Engineer: The target is an RHS repeat protein from Brevibacillus, possibly a single domain of it: NIQTDRFGKVTDKEVTDGSTFQRWTLRYDANGQLVYLRDPENNVNEYGYDGLGNLVTVVENGTTSAVYTYNALSWKLSEKNPETKAEQYTYDKNGSVKTFQDKNGVLFS

The starting nanobody, numbered sequentially along its chain, is: DVQLVESGGGLVQPGGSLRLSCAASESISSNKARAWYRQGPGEQRELVAVIVGETHTDYADSVKGRFTISRDNAKNMVYLLMSNLRPEDTAVYYCNRLPFEPWGQGTQVTVSS

Analyst: Every structure and binding outcome here is a prediction from a modelled interface, and none is a measurement.

Engineer: What does D58L do in the nanobody's CDR2?

Analyst: D58 lies against the target's W24 and L37, close to the like charge of its D39. With leucine, computed binding goes up, and this mutant becomes the parent sequence. L58 keeps the packing, and the binder's H56 gains a hydrogen bond to target Y47, though its K64 loses a salt bridge to D39. A neutral, greasy side chain probably suits this hydrophobic patch beside an acid.

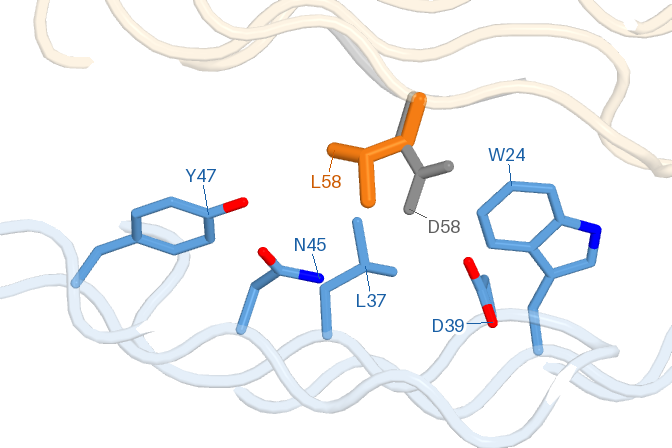
D58L near target W24, L37 and D39, with the old side chain in gray, the new one in orange and target residues in blue. Dashes in these pictures mark polar contacts in a single prediction; the description keeps to bonds found in a majority of the models.

Engineer: How about K32G+V50L?

Analyst: The binder's K32, in CDR1, hydrogen-bonds to the backbone of target N31, while V50, in CDR2, rests on target L37. The mutant ranks lower. L50 still reaches L37, but G32 makes no lasting contact, the pose shifts, and the binder's own N31 lets go of target Q33 and Y49. A loosened CDR1 or extra bulk at 50 could each be responsible.

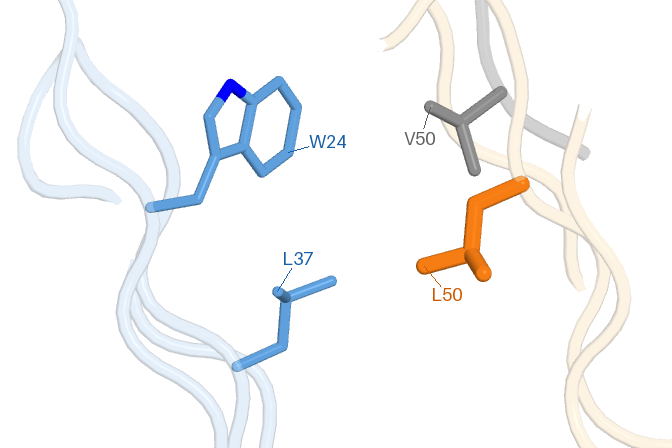
V50L beside target W24 and L37.

Engineer: And if the parent sequence takes A33V+G53L?

Analyst: In CDR1, A33 sits against target L34, and the binder's G53, in CDR2, just grazes target L55. This is a far poorer predicted binder, with no reliable placement on the target. Both substitutions enlarge very small residues, so crowding is plausible, but I cannot assign it to either one.

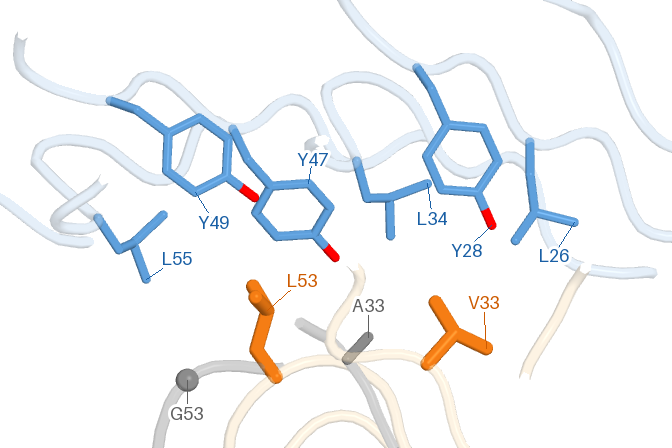
A33V+G53L near target L34, Y49 and L55.

Engineer: What happens with two aromatics in CDR2, H56W+L58F?

Analyst: H56 lies against the target's N45, Y47 and V58 and hydrogen-bonds to its Y47 and E60. L58 covers target W24 and L37. Computed binding goes down sharply, and the complex has no dependable arrangement. The larger rings may not fit, and tryptophan cannot reproduce all of histidine's hydrogen bonding, but their separate effects are unknown.

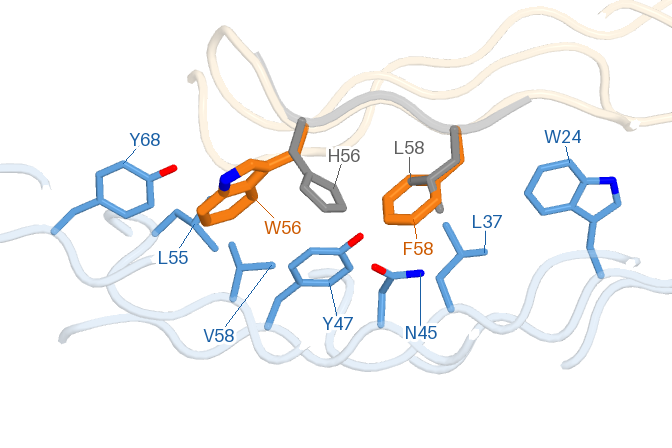
H56W+L58F with target W24, L37, Y47 and V58.

Engineer: Over in CDR3, what about P99S?

Analyst: The proline nestles against target Y28 and G32. Serine is predicted to weaken binding. It only brushes target V10 and Y28, and gains elsewhere, including a salt bridge from binder E54 to target K76, do not compensate. Proline probably supplies both a nonpolar surface and a stiff loop.

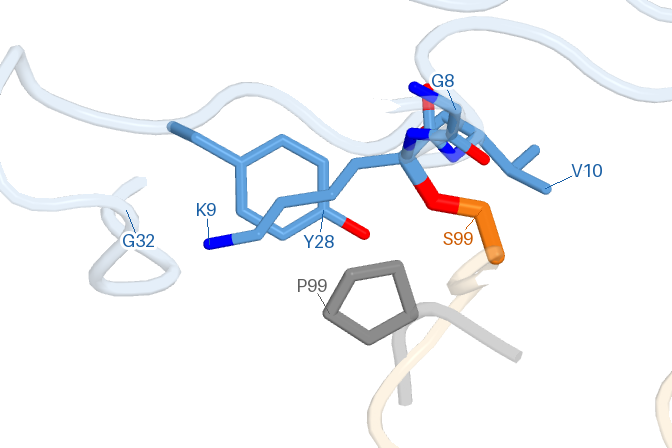
P99S near target V10, Y28 and G32.

Engineer: How does V52N fare?

Analyst: This CDR2 valine leans on the ring of target Y47. The mutant ranks much lower, and no trustworthy pose emerges. Asparagine is similar in size but polar, so it likely pays for shedding water against a surface that offers it few hydrogen bonds.

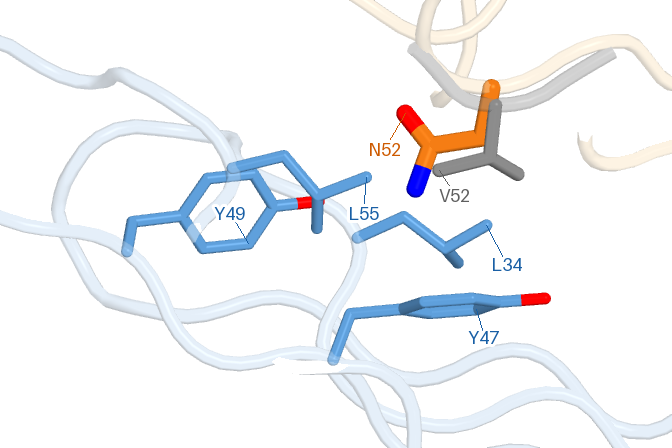
V52N among target L34, Y47, Y49 and L55.

Engineer: Suppose position 52 gets isoleucine, in K32S+V52I?

Analyst: That changes both the lysine bonded to the backbone of target N31 and the valine against target Y47. The pair is predicted to weaken binding greatly, leaving the docking uncertain. Serine may be too short to replace lysine, or isoleucine may fit less well than valine. This mutant cannot distinguish the two.

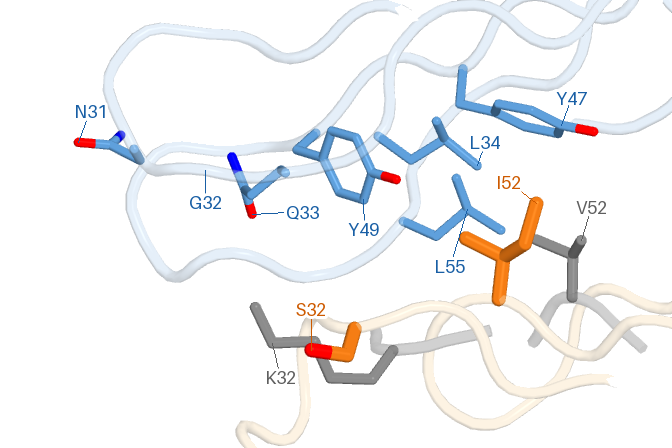
K32S+V52I with target N31, L34 and Y47.

Engineer: What does L58I+L98W give?

Analyst: L58 contacts target W24 and L37, and L98, in CDR3, contacts target Y28. The result is a much poorer predicted binder without a convincing pose. Isoleucine branches closer to the backbone than leucine, and tryptophan is far larger, so either could spoil the fit despite being hydrophobic.

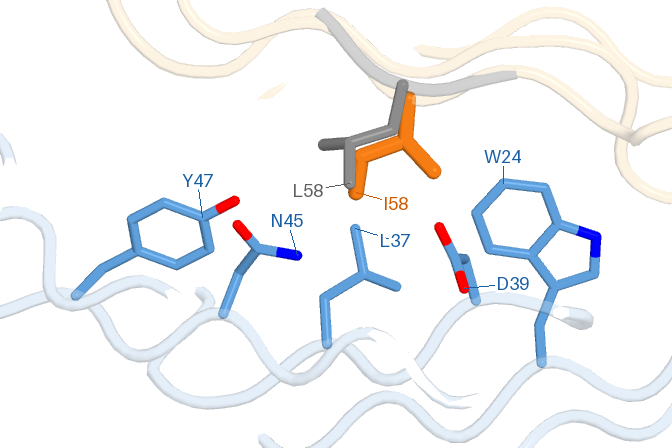
L58I beside target W24 and L37.

Engineer: Does S30R in CDR1 change anything?

Analyst: S30 has no persistent contact with the target. With arginine, computed binding goes up, so S30R joins D58L in the parent sequence. R30 lightly touches the target's G53, N54 and S74, and the binder's K32 now packs against target G32. The longer side chain may help seat CDR1, though such light contacts explain the gain only partly.

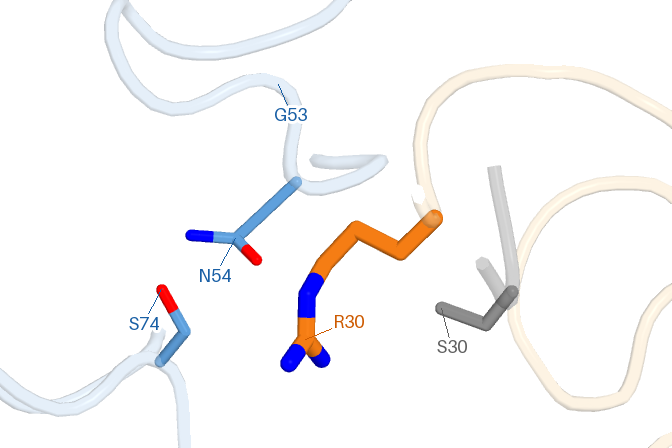
S30R near target G53, N54 and S74.

Engineer: On that parent sequence, what about N31R+P99S?

Analyst: The binder's N31 hydrogen-bonds to target Q33 and lies against Q33 and G53, while P99 meets target K9, Y28 and G32. This mutant ranks far lower. R31 keeps the packing but bonds to the backbone of target L52 instead. S99 has no stable contact, and binder K32 and L98 lose their packing, although L98 gains a backbone hydrogen bond to Y28. Both loops seem disturbed.

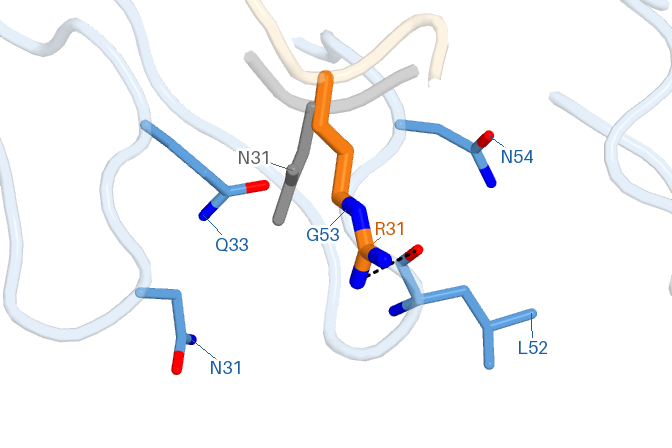
N31R with target Q33, L52 and G53.

Engineer: And N31R alone?

Analyst: It replaces the same asparagine at target Q33 and G53, leaving the proline in place. Computed binding again goes down steeply. The nanobody adopts a different pose, with R31 just skimming target D39, E41 and N43. Arginine is therefore costly by itself, perhaps because this site suits a compact residue.

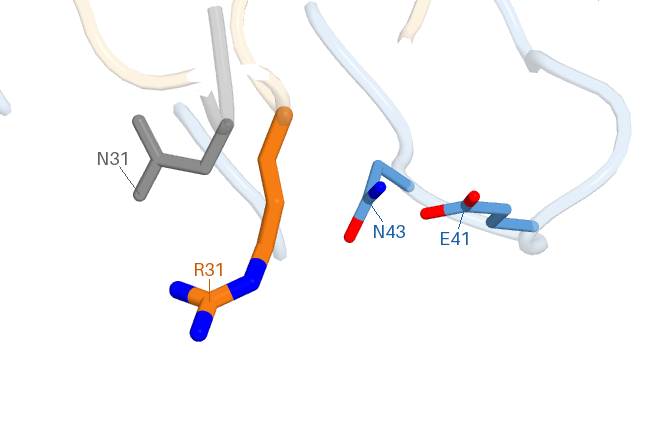
N31R with target E41 and N43, the earlier binder laid onto the mutant's pose.

Engineer: What comes of E54Q in CDR2?

Analyst: In the parent sequence, E54 holds no regular contact with the target. Glutamine makes it a far poorer predicted binder, with no well-defined pose. The contacts do not explain this. Losing a negative charge in the neighbourhood of target K76 might matter, but that is a guess.

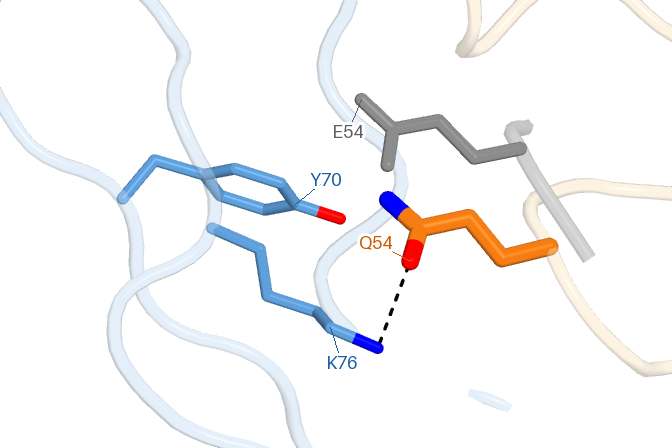
E54Q near target Y70 and K76.

Engineer: How does R30Y+N31A in CDR1 compare?

Analyst: R30 grazes target G53, N54 and S74, and the binder's N31 bonds to target Q33 while packing against Q33 and G53. The mutant ranks lower. Y30 only brushes G53, and A31 keeps the packing without the hydrogen bond. Binder K32 also comes away from target G32. The lost polar contacts may matter, though the cost cannot be divided between the substitutions.

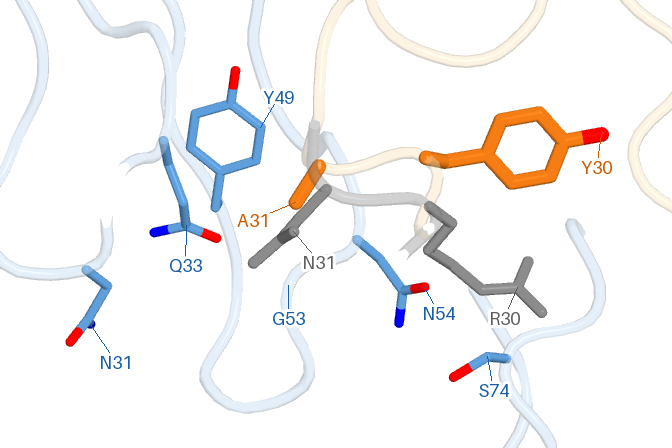
R30Y+N31A with target Q33, G53, N54 and S74.

Engineer: What if N31R+E54Q are combined?

Analyst: The binder gives up the asparagine bonded to target Q33 and a glutamate with no fixed partner. Together they are predicted to weaken binding severely, and the placement is unreliable. Each is costly alone, and neither rescues the other.

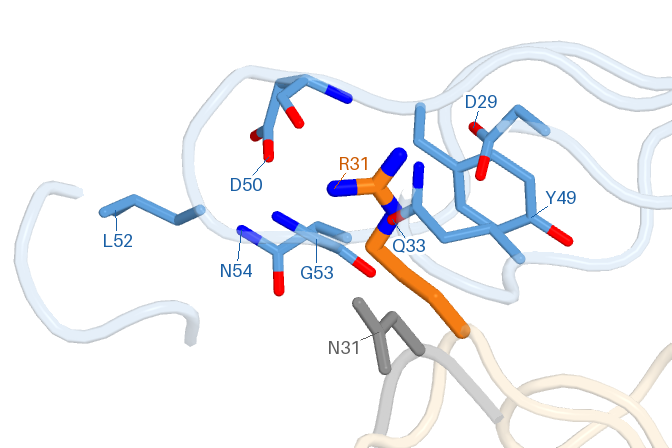
N31R near target Q33, L52 and G53.

Engineer: What does P99S do by itself now that R30 is present?

Analyst: Here the proline touches target K9, Y28 and G32. Computed binding goes down by a wide margin. Serine retains only K9, which again suggests that the proline ring holds CDR3 against Y28 and G32.

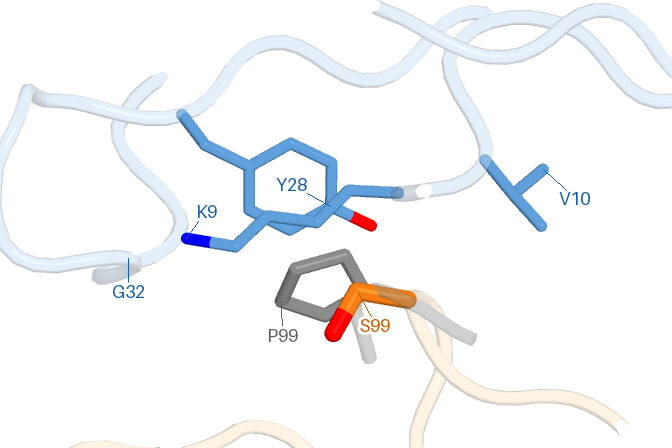
P99S with target K9, Y28 and G32.

Engineer: How about E54Q+T55D in CDR2?

Analyst: E54 has no steady partner, and T55 only skims target Y68. This mutant is a better predicted binder, and both substitutions enter the parent sequence. D55 forms a salt bridge with target K76, which Q54 lightly touches, and binder P99 gains packing on target V10. The gain comes despite D55 lying near target E79 and binder H56 losing its hydrogen bonds to Y47 and E60. Since E54Q alone ranks far lower, adding T55D makes the difference, probably by placing a negative charge where K76 can reach it. T55D without E54Q remains untested.

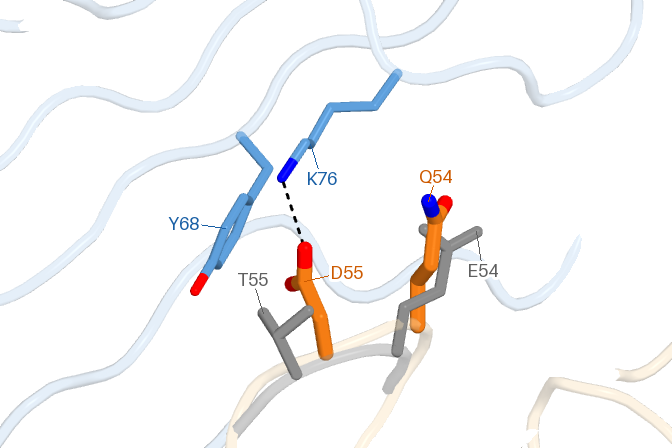
E54Q+T55D near target Y68 and K76.

Engineer: And V52I on its own?

Analyst: V52 now rests against target Y47 and L55. Isoleucine is predicted to weaken binding. It adds contact with target L34, and new hydrogen bonds link binder R30 to target N54 and binder H56 to target Y68. However, binder V50 loses its packing on L37, and H56 its packing on Y47. The extra methyl group may nudge the neighbours out of place.

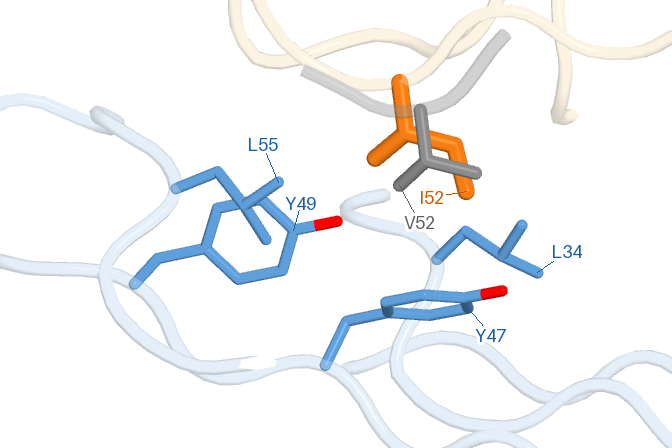
V52I among target L34, Y47 and L55.

Engineer: What is the effect of N31Y+L98H?

Analyst: The binder's N31 engages target Q33 and G53, and its L98 lies on target Y28. The mutant ranks much lower. Y31 packs against target N54 instead, with no bond to Q33. H98 touches target K9 and Y28, but binder K32 and P99 both lose target G32. Bulk at 31 or polarity at 98 could unseat these loops.

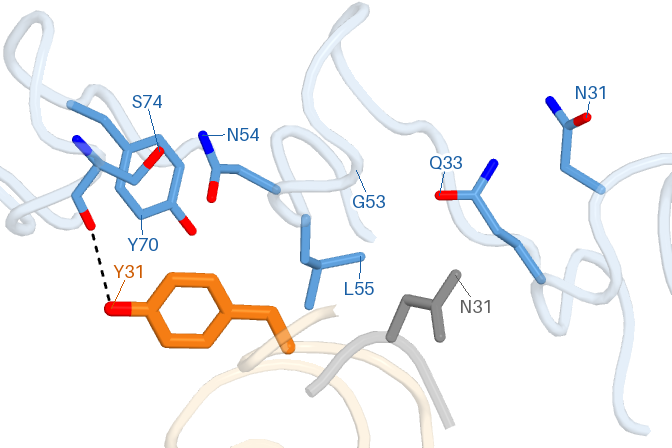
N31Y near target Q33, G53 and N54.

Engineer: Which design comes out best overall?

Analyst: The one carrying S30R+E54Q+T55D+D58L. It is a far better predicted binder than the starting nanobody, with moderate confidence in its modelled interface. Its sequence is: DVQLVESGGGLVQPGGSLRLSCAASESISRNKARAWYRQGPGEQRELVAVIVGQDHTLYADSVKGRFTISRDNAKNMVYLLMSNLRPEDTAVYYCNRLPFEPWGQGTQVTVSS

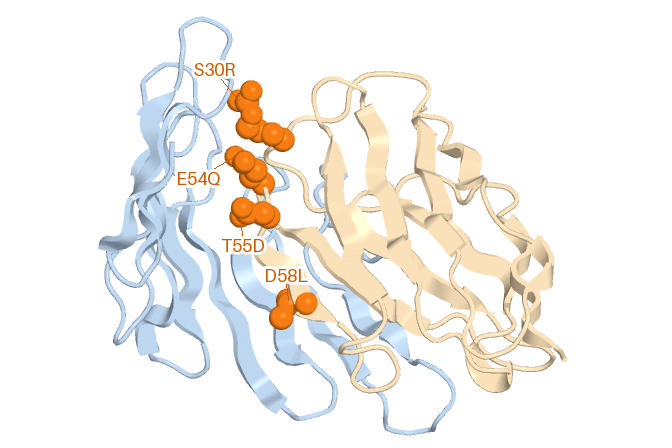
The final complex, with the target in pale blue, the binder in pale orange and the side chains that differ from the start as orange spheres.

Engineer: So what does this target want from a binder?

Analyst: The predictions favor modestly sized hydrophobic side chains against its strands. In CDR2, that means leucine at 58 and valine at 50 on target L37, and valine at 52 on Y47 and L55, with H56 against Y47 and V58. The framework's L47 covers target W24. In CDR3, L98 and P99 meet target Y28, and F100 meets I2 and K13.

Around that core, they favor well-placed polar residues: asparagine at 31 for target Q33, lysine at 32 for the backbone of target N31, arginine at 30 at the rim, and aspartate at 55 for target K76, alongside glutamine at 54. Alanine at 33 stays against target L34.

They disfavor aspartate at 58 beside target D39, arginine at 31, serine at 99, asparagine or isoleucine at 52, and E54Q without the acid at 55. Larger residues at binder positions 33, 50, 53, 56, 58 and 98 appear only in paired mutants that rank lower, so added bulk there calls for caution, though no individual substitution is shown to be the cause.